Mutating a minibinder against an EfeO-type cupredoxin-like domain

The target is an EfeO-type cupredoxin-like domain-containing protein from Sulfitobacter sp. JL08.

Target sequence: MCLASIGRADEQVIIVMSNTFFPDISYVEVGDTIRFVNSTTQDQTIISADAAWSVGPLAAGQEAVMTVVQGISTEFRSAALVSMDGSFSFAPTPME

Starting binder sequence: RRREERWVEIEIRFTDGSEPIKIYHQVPKDESNLKEYLEPLVKQYLKEEPGKKVLDVRVKVRWPDDPGMVEYIHLKV

Backbone model:
Amino acid sequence: MCLASIGRADEQVIIVMSNTFFPDISYVEVGDTIRFVNSTTQDQTIISADAAWSVGPLAAGQEAVMTVVQGISTEFRSAALVSMDGSFSFAPTPME
Amino acid sequence: RRREERWVEIEIRFTDGSEPIKIYHQVPKDESNLKEYLEPLVKQYLKEEPGKKVLDVRVKVRWPDDPGMVEYIHLKV
Repeated sequence: MCLASIGRADEQVIIVMSNTFFPDISYVEVGDTIRFVNSTTQDQTIISADAAWSVGPLAAGQEAVMTVVQGISTEFRSAALVSMDGSFSFAPTPME
Repeated sequence: RRREERWVEIEIRFTDGSEPIKIYHQVPKDESNLKEYLEPLVKQYLKEEPGKKVLDVRVKVRWPDDPGMVEYIHLKV
């Protein structure tokens, strides 16, 4: 039974596109995993804005997983594609 | 106030009754055909949900400087 793990270790998916991350904001909790998927035809590296973490390089179609830890840098961008920004948010989703 | 983007909430519901996926994204302010912009993105995202059959995809469009303005769009994926 996996019921005890509901709401913990949730996987969030972020697709790296040629002109955006999709989603470009992910609402996360500590312990969630983030799966970055390179949907472009070029190598992609995802770097936090403060360079504290990075994921990649990912070849076309490759993916990698990171875990959201306490104090993680929440702003990130593509190293190869300028003007592509993404973020994590620990705030509640804007449900209305 | 540099960015006057439209926020979208994309809700993907599945036929198996599992928890819907909610995706939040900023759309370029000058995008005139939101459906054509979002459908390819959602299709690409759904490749990462194998074995799940989509019931529907609903988009709620919200304007940060006009909170009473809400638009609903359905996507075909």

All structures and binding outcomes here are computed predictions, and none comes from a measurement.

The first variant combines Y24E, L41S and Q44N. In the binder, strand residue Y24 rests against target Y27, T93 and P94, while on the helix L41 touches target M17 and F22, and Q44 touches target M17 and S39. Versus the starting sequence, the variant is predicted to bind far worse, with no reliable placement on the target. Replacing two largely nonpolar side chains with polar ones probably removes useful buried surface, though the three effects cannot be separated. The starting design remains the parent sequence.

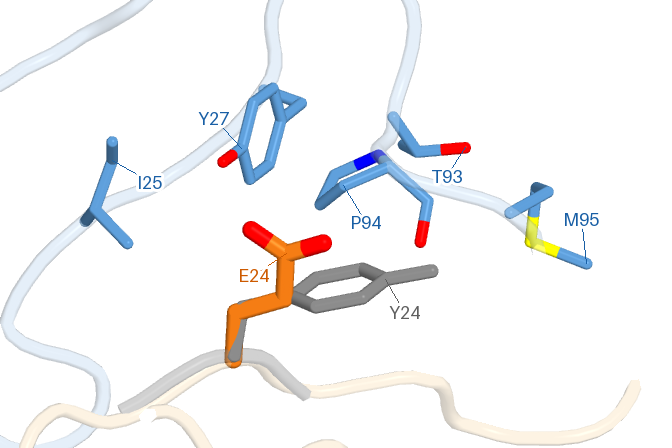
Y24E is overlaid on the parent's pose near target Y27, T93 and P94, with the old side chain gray, the new one orange and target residues blue. The close-ups each come from a single predicted structure, whose polar contacts are dashed; some don't hold up in repeat predictions, and the text doesn't count them.

Next is Q26T, in the binder's second strand, where Q26 makes a backbone hydrogen bond to target D24. The prediction is an improvement on the parent sequence. T26 keeps that bond and adds a side-chain hydrogen bond to the same aspartate. Threonine suits strands, and its short side chain probably holds the hydroxyl in a useful place. Q26T is carried forward.

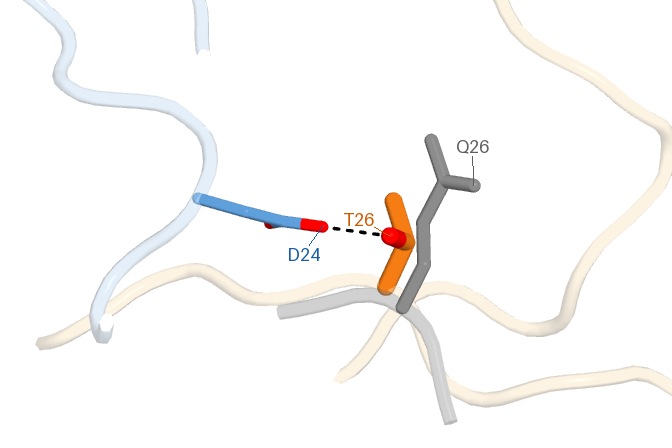
Q26T is shown beside target D24.

I10M, L41D and K60Q then come together. Binder I10 touches target F22, L41 covers target M17 and F22, and K60, in the third strand, lies against target M95. Introduced into the binder, these mutations severely compromise the predicted affinity, and the modelled complex becomes uncertain. Aspartate at 41 is a likely culprit, since burying a charge against methionine and phenylalanine is costly, but it is not tested alone. The parent sequence stays.

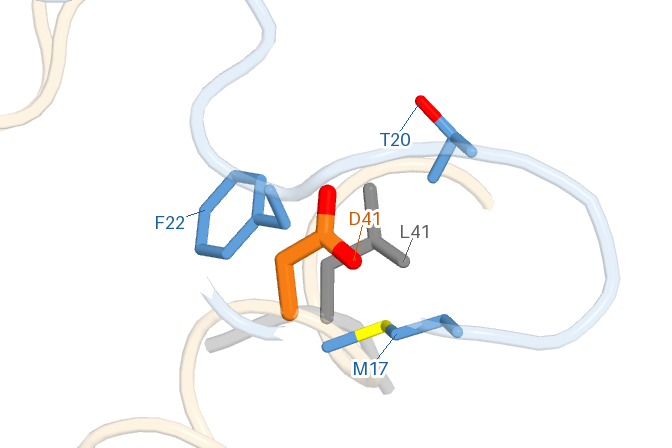
L41D is overlaid on the parent's pose near target M17, T20 and F22.

I23M changes a second-strand residue that sits against target F22 and P23. Versus the parent sequence, it is predicted to bind about equally well. Methionine reaches the same residues, and binder E48 picks up a backbone hydrogen bond to target R35. Either nonpolar side chain seems able to cover this patch, and I23 is retained.

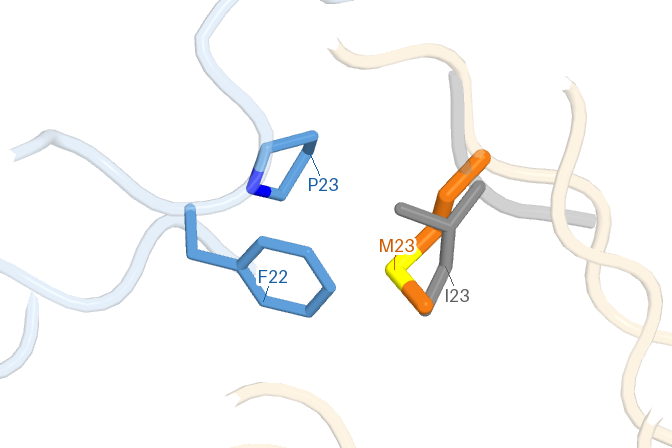
I23M is shown with target F22 and P23.

E48L alters a helix residue that touches target V13 and V37 and forms a salt bridge with target R35, while lying near the like charge of target E63. The computed result is essentially no change from the parent sequence. L48 contacts target I15 and V37. Nonpolar contact and relief from repulsion may offset the lost salt bridge. The mutation is not kept.

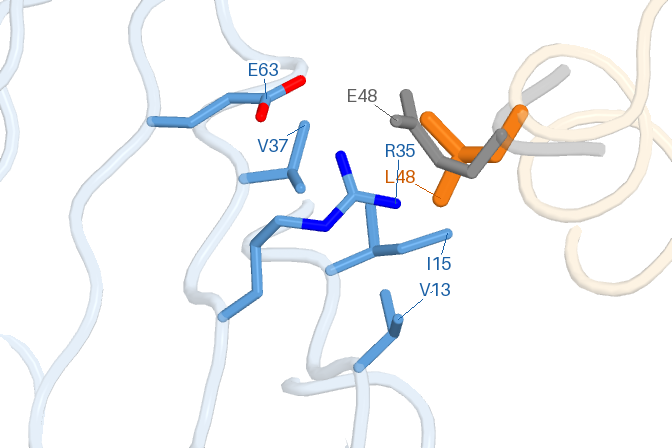
E48L is shown among target V13, I15, R35, V37 and E63.

The next variant pairs E48Y, at that same salt-bridging position, with H25Y. Binder H25, in the second strand, touches target F22, P23 and D24 and hydrogen-bonds to both the backbone and side chain of D24. With this pair, predicted affinity is roughly conserved. Y25 trades the D24 bonds for one to target T20. Y48 lies across target I15, V37 and S39 and makes a backbone hydrogen bond to target R35, while binder Y24 loses target P94. Gains and losses may cancel, and neither mutation is adopted.

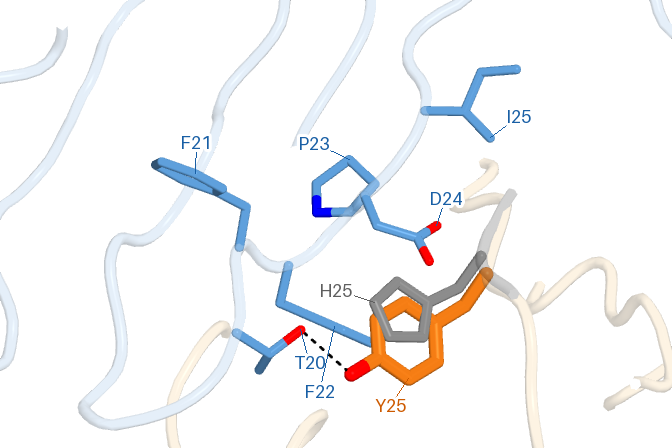
H25Y is shown beside the target stretch from T20 to I25.

V8A shortens a first-strand residue that has no consistent contact with the target. The variant is expected to bind about as well as the parent sequence. Alanine also stays clear of the target, as fits a position outside the interface. Binder T26 gains a contact with target I25, to no evident benefit. V8 stays.

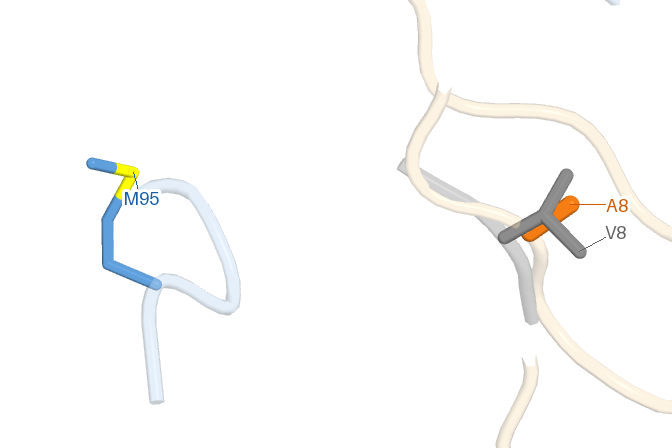
V8A is shown with target M95.

T26Y replaces the binder threonine that hydrogen-bonds to target D24 through both backbone and side chain. The modelled outcome is an improvement on the parent sequence. Y26 keeps only the backbone bond, but lies against target D24 and I25. Binder W7 gains a hydrogen bond to target Y27 and contact with Y27 and M95, while binder Y24 and H25 lose target P94 and P23, respectively. The ring's broader coverage, perhaps helped by W7, appears to outweigh threonine's hydrogen bond. T26Y enters the parent sequence.

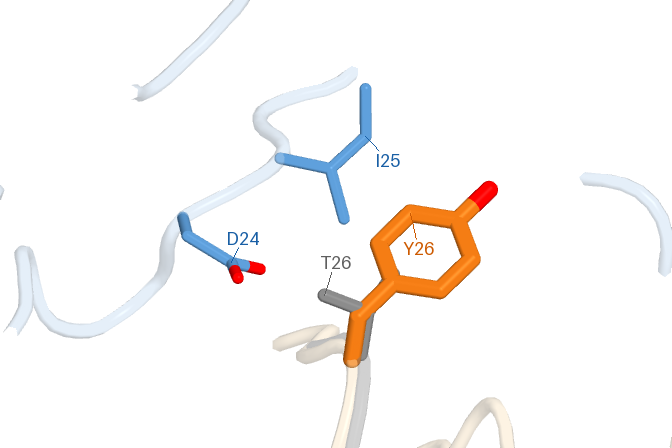
T26Y is shown with target D24 and I25.

Q44F and R62L follow. Binder Q44 touches target M17 and S39, and R62, in the third strand, only grazes target P94. Together they give a greatly compromised predicted affinity and no dependable binding geometry. A rigid ring may fit poorly at 44, or the loss of arginine may disturb the binder itself, but the contacts do not settle this. Both are discarded.

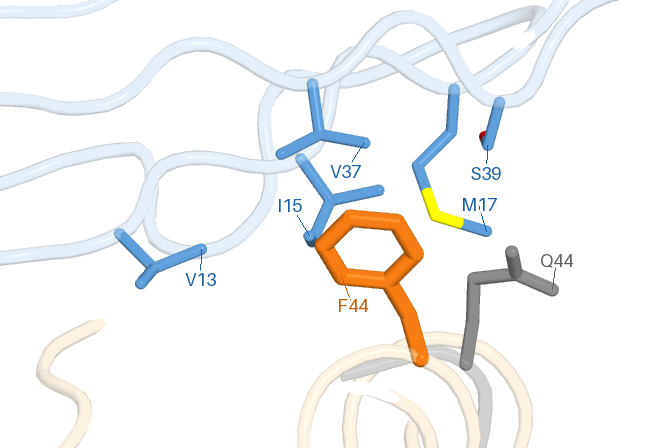
Q44F is overlaid on the parent's pose near target I15, M17, V37 and S39.

Another variant combines V8L, E11R and Q44R. Binder V8 and E11, in the first strand, make no lasting target contact, while Q44 again meets target M17 and S39. Versus the parent sequence, this variant is predicted to bind better. L8 and R11 remain off the interface, and R44 extends its reach to target I15. Binder L41 gains target T20, although W7 loses its close contact with target Y27 and M95, and V42 loses target F22. Arginine's long, flexible chain may suit this surface, but no single mutation can be credited. All three are carried forward.

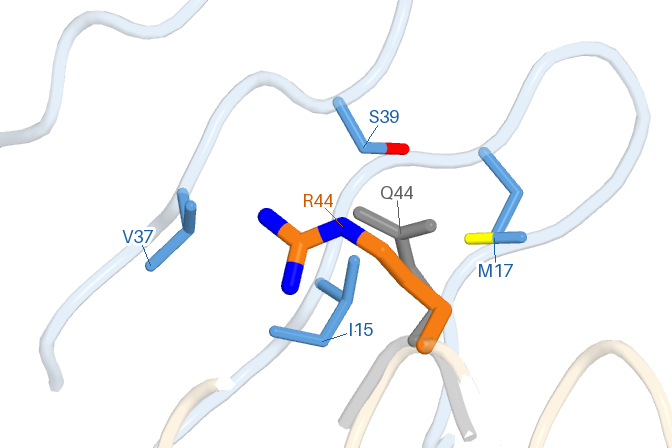
Q44R is shown with target I15, M17, V37 and S39.

E9N and K22N change residues in the binder's first and second strands, neither in regular contact with the target. The pair is computed to be an improvement on the parent sequence. N9 brushes target M95 and E96, and N22 rests against E96. Binder Y24 regains target P94, and V42 regains target F22. Removing the negative charge at 9 may let the target's acidic end settle closer, though the two mutations are not separated. Both are kept.

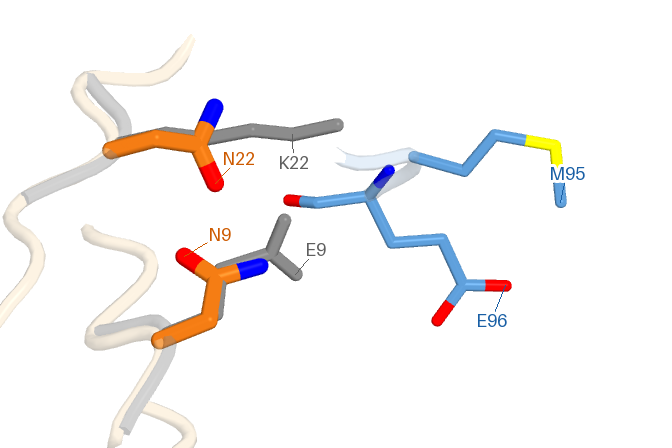
E9N and K22N are shown near target M95 and E96.

E48L is now tried in this newer background, where binder E48 touches target I15 and V37 and still sits between the charges of target R35 and E63. Predicted affinity is about conserved. L48 meets target V13 and I15. Elsewhere, binder Y24 gains a backbone hydrogen bond with target D24, and R44 hydrogen-bonds to target S39, while H25 loses its bond to the D24 backbone and V42 leaves target F22. The salt bridge again appears replaceable. The parent sequence keeps E48.

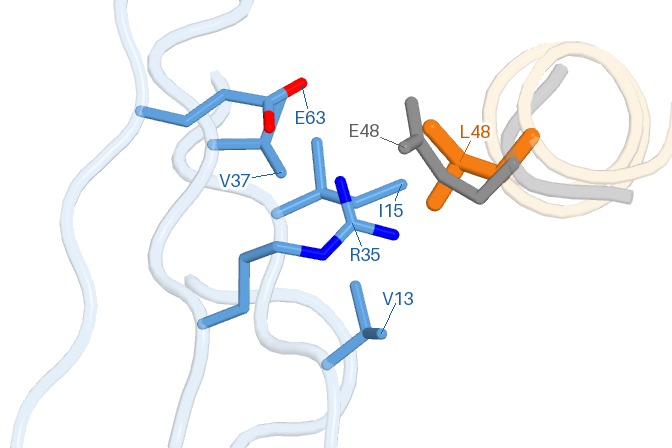
E48L is shown in the newer background with target V13, I15, R35, V37 and E63.

H25N is then paired with E48K. Binder H25 touches target T20, F22 and D24 and hydrogen-bonds to D24, while E48 pairs with target R35. Versus the parent sequence, the variant is predicted to bind far worse. N25 touches target F22, P23 and D24 and keeps the bond to the D24 backbone, but loses the side-chain bond and the T20 contact. K48 forms a salt bridge with target E63 but brings a like charge near R35. Since the tyrosine pair was tolerated, losing the ring at 25 or placing a positive charge at 48 may matter more than the lost bonds. Neither is kept.

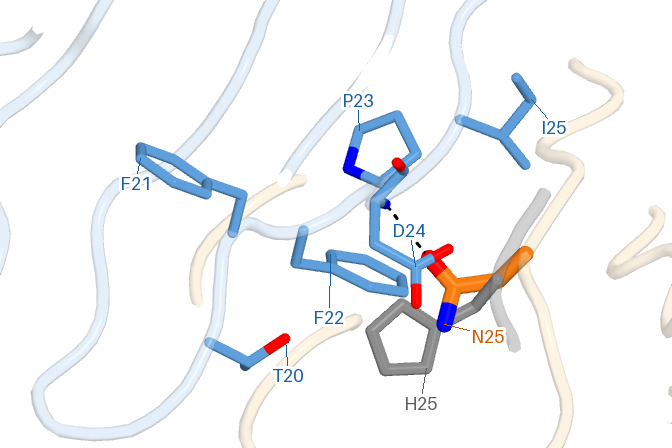
H25N is shown beside target residues T20 through I25.

R2N, Y24I and R44H make up the next variant. Binder R2, in a loop, grazes target D24, Y24 covers target Y27, T93 and P94, and R44 spans target I15, M17 and S39. The prediction is a large regression from the parent sequence, with no trustworthy docked structure. Isoleucine may be unable to replace tyrosine's flat surface, and histidine may fit awkwardly at 44, but neither effect is isolated. The parent sequence is unchanged.

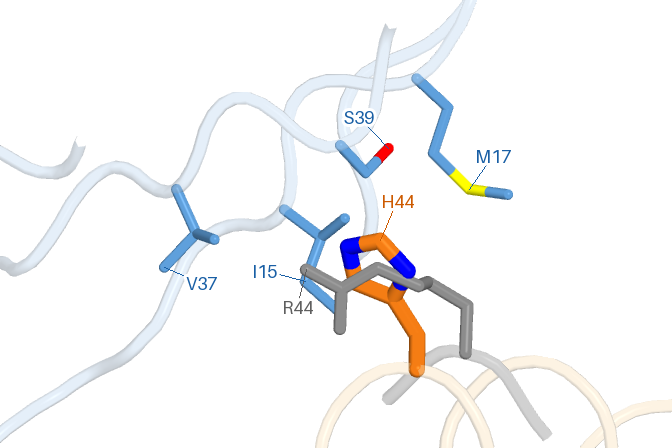
R44H is overlaid on the parent's pose near target I15, M17, V37 and S39.

R44A, on its own, trims the binder arginine that spans target I15, M17 and S39. The expected affinity is largely conserved. A44 touches only M17, and binder E48 loses target I15, while binder Y24 and H25 gain hydrogen bonds to the backbones of target D24 and F21, respectively. Arginine's reach therefore seems dispensable, which cautions against crediting it for the earlier gain. R44 is retained.

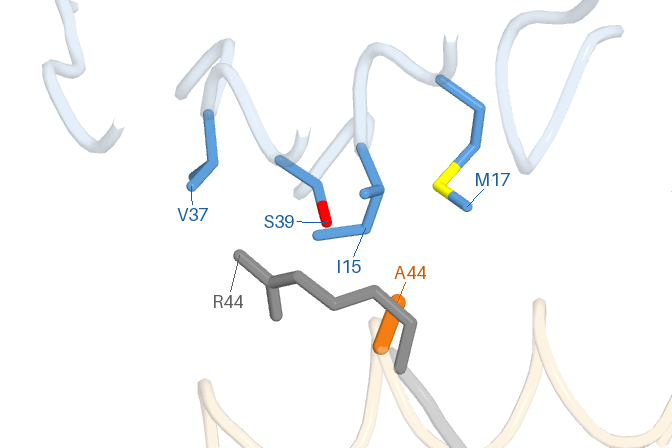
R44A is shown with target I15, M17, V37 and S39.

M69K changes a binder loop residue with no persistent target contact. Versus the parent sequence, it is predicted to bind about equally well. Lysine makes no steady contact either, so the added charge probably has little to act on. M69 stays.

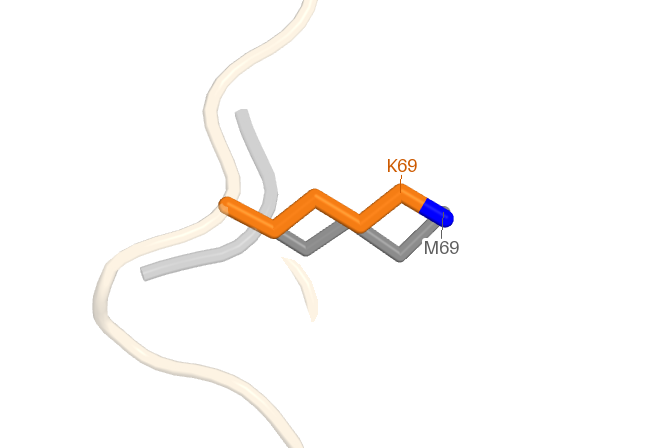
M69K is shown with no target residue close enough to be drawn.

The best design overall carries V8L, E9N, E11R, K22N, Q26Y and Q44R. It is predicted to bind far better than the starting sequence, with a confidently modelled interface.

Final binder sequence: RRREERWLNIRIRFTDGSEPINIYHYVPKDESNLKEYLEPLVKRYLKEEPGKKVLDVRVKVRWPDDPGMVEYIHLKV

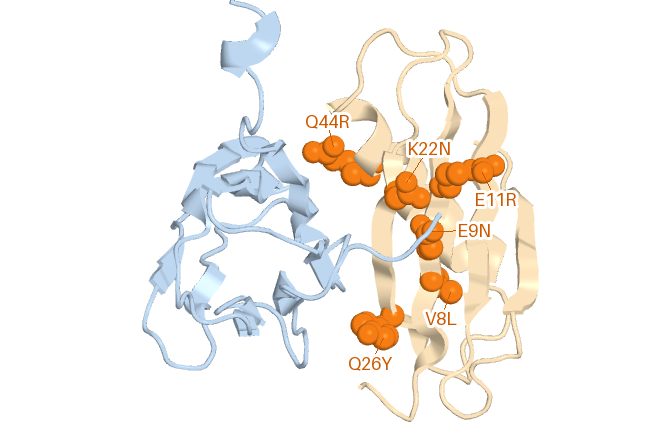
The final complex shows the target in pale blue and the binder in pale orange, with side chains that differ from the start as orange spheres.

The predictions favor a binder that surrounds target F22 with nonpolar surface, supplied here by I10, I23, L41, V42 and Y45, with methionine also acceptable at 23. Along the binder's second strand, they favor tyrosine at 24 against target Y27, T93 and P94, a ring such as histidine at 25, and a backbone hydrogen bond from 26 to target D24. Tyrosine does best of the residues tried at 26, followed by threonine. Binder W7 adds a hydrogen bond to target Y27, and asparagines at 9 and 22 are favored as a pair near target E96.

On the helix, binder Y45 also covers target V13 and I15, while its neighbors allow more choice. Position 44 accepts glutamine, arginine or alanine, and 48 accepts glutamate, leucine or, alongside H25Y, tyrosine. The predictions argue against serine or aspartate at 41, replacing Y24, asparagine or a ring at 44, and combining asparagine at 25 with lysine at 48. Each of these warnings comes from variants with several mutations, so the blame on any one remains an inference.